# Designing a minibinder against a Pasteurellaceae preprotein translocase

Target sequence: MKNLLKMTAIAALTFTSISAFAASQQAEEVKKFQAWEETASKKLEASFDAISVASANSNATETEAAVAAFDKQAAENVAELEALGIKSEEVSPLVSMYKEYVDAEKEVAQLILSQVKSPSLDNAGKVPEAVAKANQKDDAIDKLAEQLEEKFPAE

Starting binder sequence: MKRRDIRMLENLDKKLDEALKSGDKKEALLKVLPYIEFFLKRAKNEKLIEEFKELIAFLKENEDDEDAIEIVIKELKEIVKELKKQFKKEED

Structure prediction before any mutation:
Amino acid sequence: MKNLLKMTAIAALTFTSISAFAASQQAEEVKKFQAWEETASKKLEASFDAISVASANSNATETEAAVAAFDKQAAENVAELEALGIKSEEVSPLVSMYKEYVDAEKEVAQLILSQVKSPSLDNAGKVPEAVAKANQKDDAIDKLAEQLEEKFPAE
Amino acid sequence: MKRRDIRMLENLDKKLDEALKSGDKKEALLKVLPYIEFFLKRAKNEKLIEEFKELIAFLKENEDDEDAIEIVIKELKEIVKELKKQFKKEED
């Protein structure tokens, strides 16, 4: 009787621990992503703002330097994100979506640089769609993260 | 950050006024466009992005018409006003 109750309690604890660990894994991964993304977005926004300042002065050399710094910050953000070790099938799409988002942001930065270097209505006309694409990818990340928080609550 | 954005938008409005008075309005306008494009990105306002896209298309069809360029500059000033309203609302 006593040994059977111990084995039943161990099995129930093990099963509960596995379920809690699985739910806690996805919840932990979403929490890590959100905590990281809060800081990462500020760094990326600041580096993109530098492009705006340089481009407003019509300074191609400064704009090119600001775009290069933005590309470096974006690469650092991706490397930090990959270092979080997000592995679950449900949460790992946030990693690939962030990479696509960063690529869309890089395209906007390159088009702004092109407009500064070679001011034209053709170059200016490309920017609205690139902006919309980057915004759509950012919104898709926010939507998925919110859905995952609802599906895998931390507590 | 929102206070800085409002100051930058006020500077942008001044640059559009300078473009209206410029001897070469098209050149002055082209230099301002990246500045507006930056704020369209930050605002994530699909309506204003579409309005900007339409203004650029109109300007491309009328790029040698000084009256058309003035219309575009004035419409861009309206977009700047809407951006300021949005950022002030988000500040609160």

All structures and effects on binding described here were computed by a predictive model, and none was measured at the bench.

## Variant 1: K60M

In the binder's third helix, K60 lay against target L121 and formed a salt bridge with target D122. The mutation K60M was predicted to be neutral, so the starting design remained the baseline. Methionine gave up the bridge but kept the L121 contact, while binder R42 settled against target E45. The nonpolar stem of the lysine may have mattered more here than its charge.

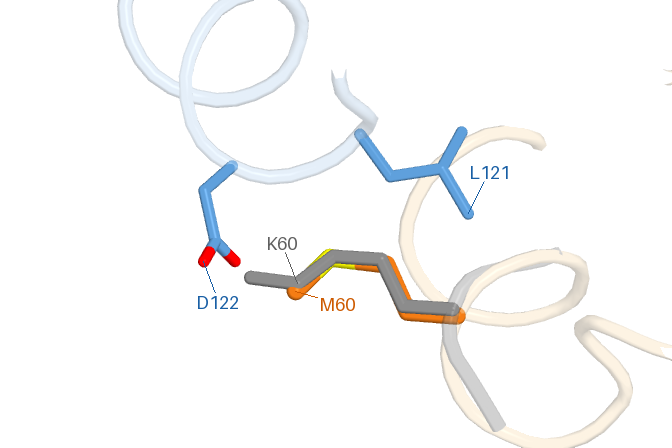
K60M beside target L121 and D122, with the old side chain in gray, the new one in orange and target residues in blue, as in all the close-ups. Each close-up shows one of several predicted models, with close polar atoms joined by dashes; the text follows the consensus of the predictions, so the two can differ.

## Variant 2: L30F, E37D, E63R

Binder L30, in the second helix, rested on the target's P119, S120 and L121. E37, in the same helix, touched target V127, and loop residue E63 touched target L121. Together, L30F, E37D and E63R were predicted to be deleterious and were dropped.

F30 retained P119 and L121 but lost S120, D37 still reached V127, and R63 only grazed L121. A rigid ring may have fitted this target loop less well than leucine, although any of the three mutations could have been responsible.

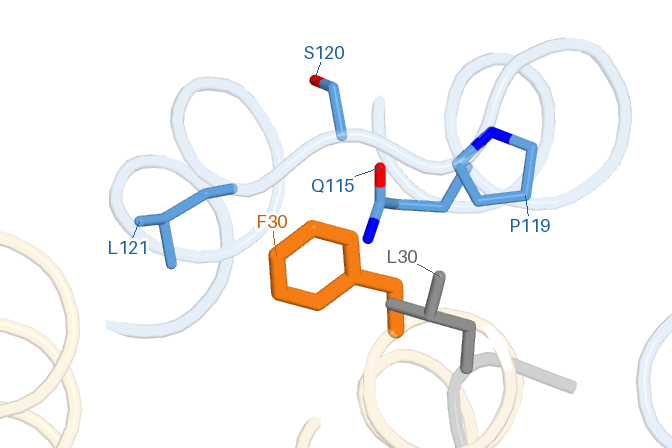
L30F with target Q115, P119, S120 and L121.

## Variant 3: K41Y

K41, in the binder's second helix, ran past target F48 and V131 to form a salt bridge with target E105. The prediction for K41Y was deleterious, and the lysine stayed.

Tyrosine kept both hydrophobic neighbors, added target V108, and both touched and hydrogen-bonded to E105, while binder F38 lost contact with target D49. A neutral hydroxyl was probably a poor substitute for a positive charge beside that glutamate, even with the extra packing.

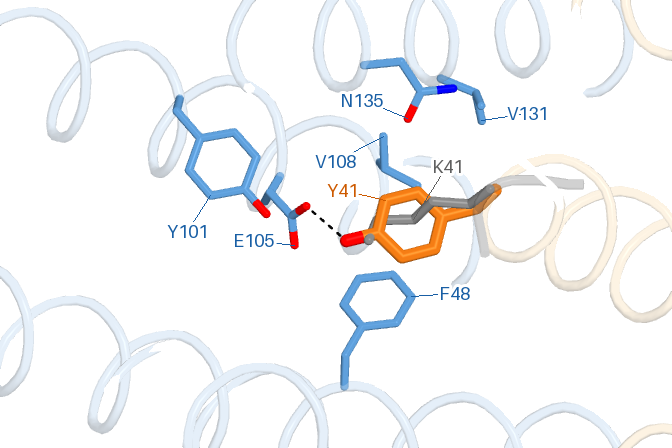
K41Y among target F48, Y101, E105, V108, V131 and N135.

## Variant 4: K60R

K60R lengthened the binder side chain that touched target L121 and paired with D122. It came out neutral in the prediction and was not adopted. Arginine preserved both interactions and also lay against D122. With methionine faring similarly, the position appeared to accept long, flexible side chains, charged or not.

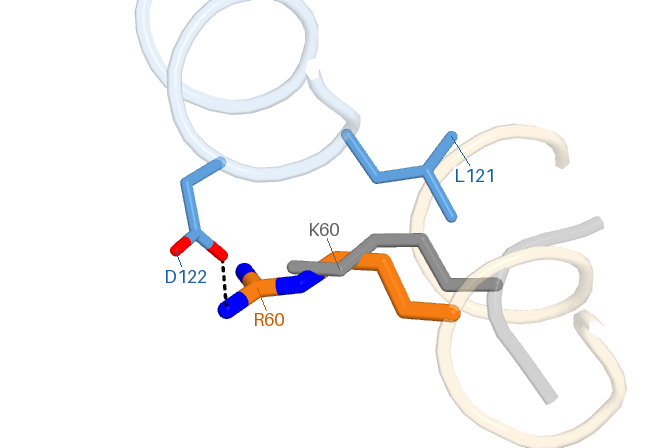
K60R next to target L121 and D122.

## Variant 5: L33M, K41I

L33, in the binder's second helix, only brushed target Q115 and A124, whereas K41 engaged target F48, V131 and E105. Combining L33M with K41I was predicted to be deleterious, leaving the baseline unchanged.

M33 stayed just as peripheral. I41 met F48, V108 and V131 but offered nothing to E105. The missing salt bridge was the likelier cause, given the tyrosine result, though this pair did not isolate it.

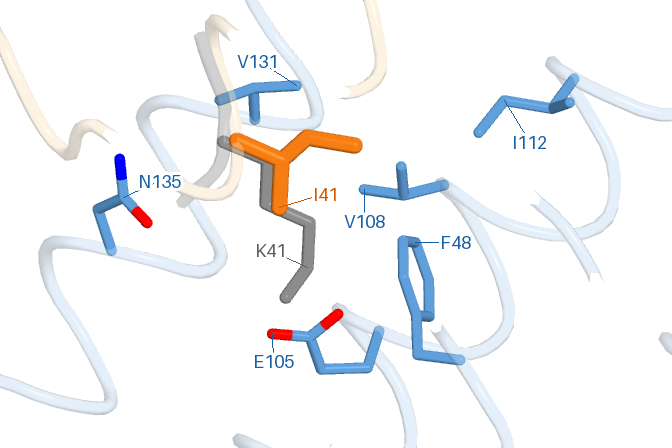
K41I surrounded by target F48, E105, V108, I112, V131 and N135.

## Variant 6: K41L

On its own, K41L placed leucine where the binder's lysine had spanned target F48 and V131 and paired with E105. The predicted effect was strongly deleterious, and the variant was discarded.

The binder could no longer be placed reliably on the target, so no new contacts could be read. Loss of the charge again offered a plausible explanation, but not for why leucine fared so much worse than tyrosine or the isoleucine variant.

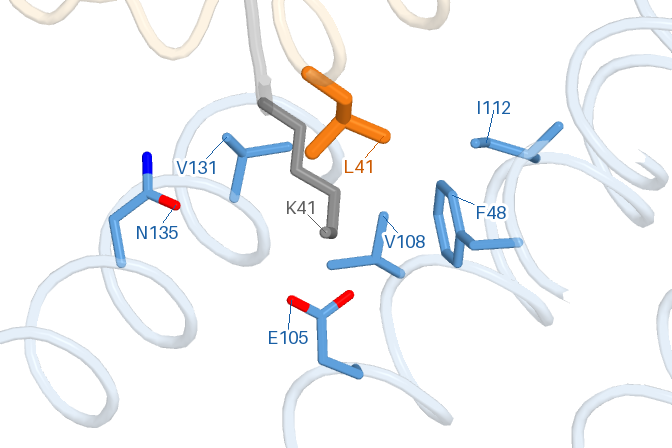
K41L with target F48, E105, V108, I112, V131 and N135.

## Variant 7: L59A

Binder L59, in the third helix, leaned on target L121. Trimming it with L59A was predicted to be beneficial, and this variant became the baseline.

Alanine still touched L121, while binder E63 lost its contact with that residue. The contacts did not explain the gain. Possibly the smaller side chain, which also suits a helix, relieved crowding around L121.

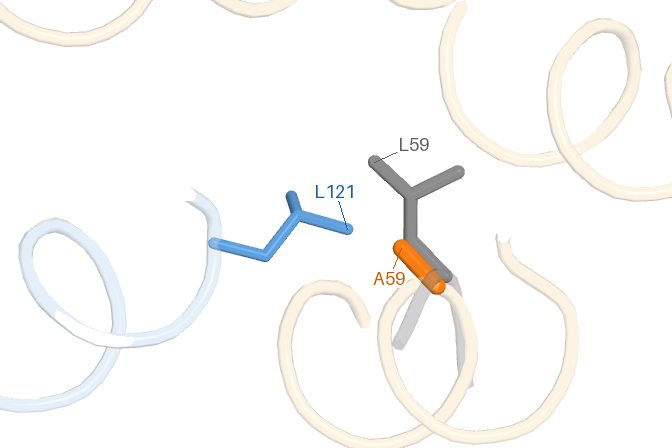
L59A facing target L121.

## Variant 8: K53M

K53, also in the binder's third helix, rested against target P128. The model predicted no appreciable change from K53M, so it was not carried forward. Methionine kept the proline contact, and target A124 exchanged binder I56 for L33 as a partner. An aliphatic chain seemed sufficient against the proline ring.

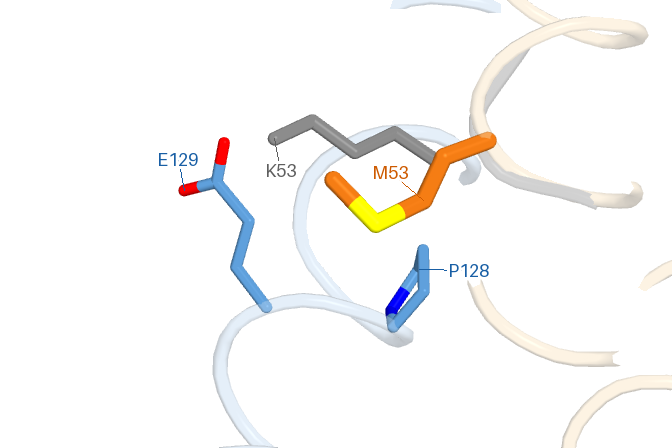
K53M near target P128 and E129.

## Variant 9: L30Q, E37Q, I49K

In the baseline, binder L30 covered target P119, S120 and L121 and made a backbone hydrogen bond with target Q115. E37 touched target V127, and I49, in the third helix, sat on target P128 and V131. The set of L30Q, E37Q and I49K was predicted to be strongly deleterious and was abandoned.

Q30 held only P119, K49 held only V131, and Q37 stayed on V127. Binder P34 also lost target V116. Putting polar groups on two largely hydrophobic patches probably drove the decline, though the individual shares could not be separated.

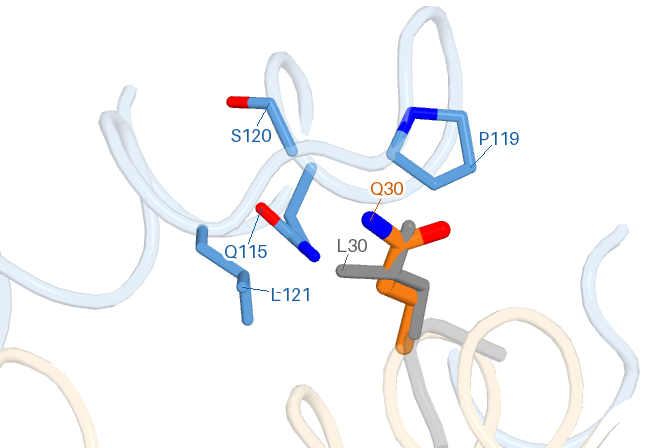
L30Q alongside target Q115, P119, S120 and L121.

## Variant 10: L33E, K41Q, I56L

Binder L33 skimmed target Q115, L121 and A124, K41 held its site at target F48, V131 and E105, and third-helix I56 touched target L121 and A124. Mutating them to L33E, K41Q and I56L gave a strongly deleterious prediction, and the baseline stood.

No dependable binding arrangement emerged. Glutamine's lack of charge fitted the earlier pattern at position 41, but a new carboxylate near nonpolar residues or the altered branching at position 56 could also have contributed.

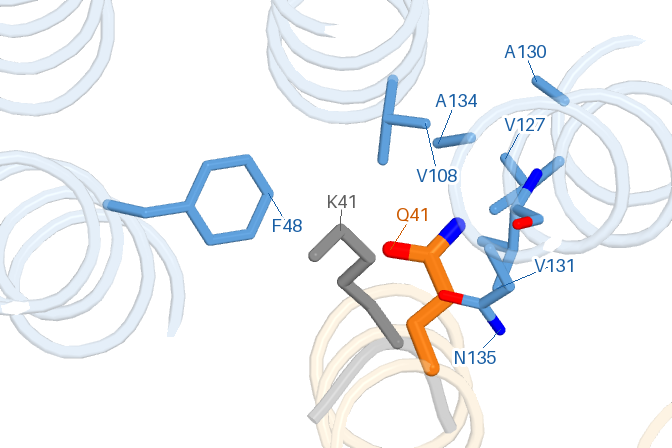
K41Q, laid onto the earlier design's pose, with target F48, V108, V127, A130, V131, A134 and N135.

## Variant 11: L29V

L29, in the binder's second helix, had only a glancing contact with target L121. L29V was neutral by prediction and was left behind. Valine made no consistent target contact, and binder E63 returned to L121. Position 29 was probably too peripheral for this shortening to matter.

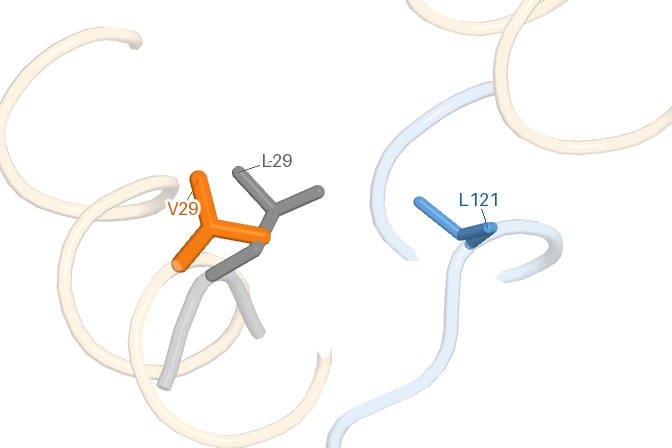
L29V and target L121.

## Variant 12: F52Y

The ring of binder F52, in the third helix, lay against target P128. Adding a hydroxyl through F52Y was predicted to be beneficial, giving a new baseline that also carried L59A.

Y52 kept the proline contact. Binder E37 gained a hydrogen bond to target Q115, while P34 lost target V116. Tyrosine may have helped by preserving the aromatic packing while presenting a polar tip to the nearby target backbone.

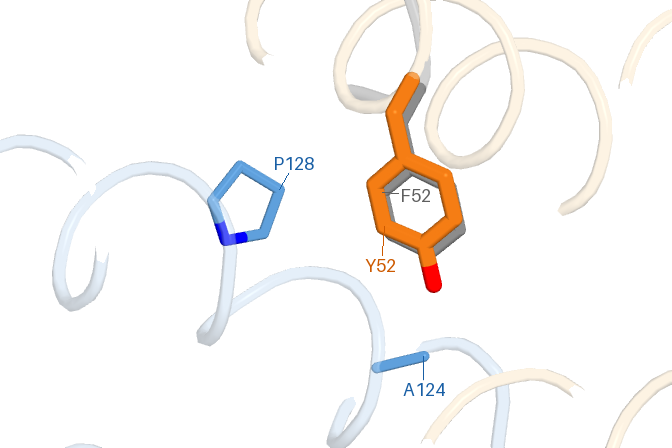
F52Y beside target A124 and P128.

## Variant 13: K15M, E37M, K60Y

K15, in the binder's first helix, just reached target A56. E37 touched target V127 and hydrogen-bonded to Q115, and K60 lay against target L121 and D122, forming a salt bridge with the latter. K15M, E37M and K60Y were jointly predicted to be deleterious, and none was kept.

M15 remained marginal. M37 lost the hydrogen bond but spread across target I112, Q115, A124 and V127, and Y60 retained only L121. Binder K53 lost a salt bridge to target E129, while an unfavorable approach of binder E46 to target D139 disappeared. Broader hydrophobic contact thus did not ensure a gain. Added bulk or the combined polar losses may have been the cost, although the D122 bridge alone had seemed dispensable.

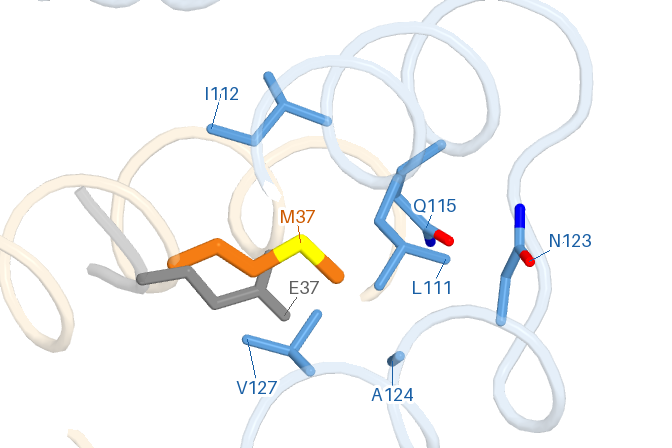
E37M among target L111, I112, Q115, N123, A124 and V127.

## Variant 14: R4F, Y35S

Binder R4, in the first helix, formed a salt bridge with target D49, and Y35, in the second, rested on target A56. The prediction for R4F with Y35S was beneficial, and both entered the baseline.

F4 had no persistent target contact, and S35 only brushed A56, so the contacts gave no explanation for the improvement. Removing the tyrosine's bulk might have eased the fit, but neither mutation was tried alone.

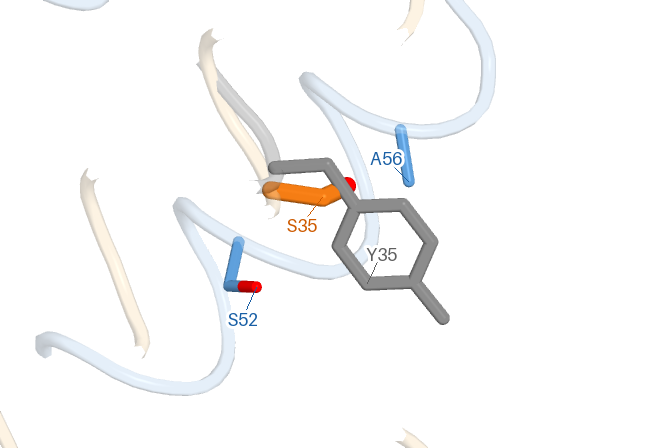
Y35S opposite target S52 and A56.

## Variant 15: D5Y, E37A, R42K

D5, in the binder's first helix, had no regular target partner. E37 contacted target Q115 and V127, and second-helix R42 formed salt bridges with target E45 and D49. D5Y, E37A and R42K together were predicted to be beneficial and were carried forward.

Y5 lay against D49 and hydrogen-bonded to it and to E45. K42 preserved the salt bridges, and A37 kept V127 while giving up Q115. Binder M8 gained target S52, P34 regained target V116, and L30 recovered its backbone hydrogen bond with Q115. Replacing an aspartate with a hydrogen-bond donor near an acidic patch plausibly helped, as might the reduced bulk at position 37, but the credit belonged to the group.

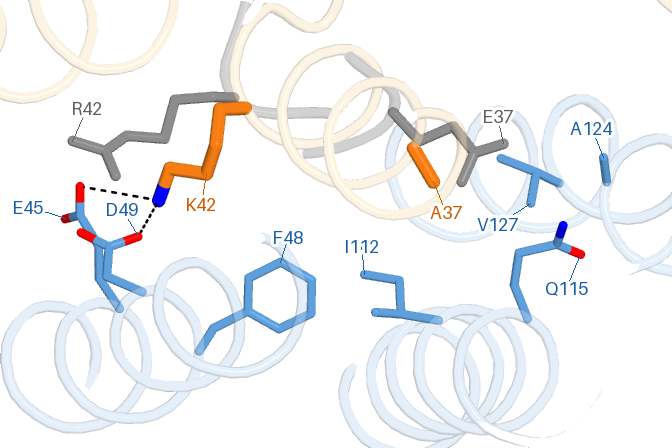
R42K and E37A with target E45, F48, D49, I112, Q115, A124 and V127.

## The final design

Variant 15 was the best overall, carrying R4F, D5Y, Y35S, E37A, R42K, F52Y and L59A. It was predicted to bind far better than the starting design, with a confidently modelled interface.

Final binder sequence: MKRFYIRMLENLDKKLDEALKSGDKKEALLKVLPSIAFFLKKAKNEKLIEEYKELIAFAKENEDDEDAIEIVIKELKEIVKELKKQFKKEED

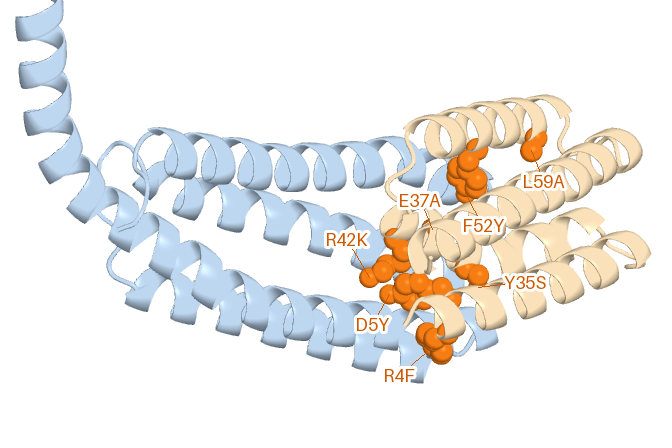
The final complex, with the target in pale blue, the binder in pale orange and the side chains that differ from the start as orange spheres.

## What this target wants from a binder

The predictions most clearly favored lysine at binder position 41, where its stem crossed target F48, V108 and V131 and its charge met E105. Every variant that replaced it fared worse. The final model also paired binder K42 and Y5 with target E45 and D49, and binder K44 with target D138 and D139, although K44 was never varied.

Elsewhere, the favored interface was largely nonpolar: binder L30 on the target's P119–L121 loop, P34 on Q115 and V116, F38 on F48, and I49 on P128 and V131. The predictions preferred tyrosine at binder position 52, which in the final model touched target P128 and hydrogen-bonded to the A124 backbone. Small side chains were favored at binder position 59 and, within groups of mutations, at 35 and 37. Positions 53 and 60 tolerated uncharged methionine.

The predictions argued against removing the charge at position 41 and, less directly, against polar replacements at 30 and 49 or extra bulk added merely to enlarge the contact surface.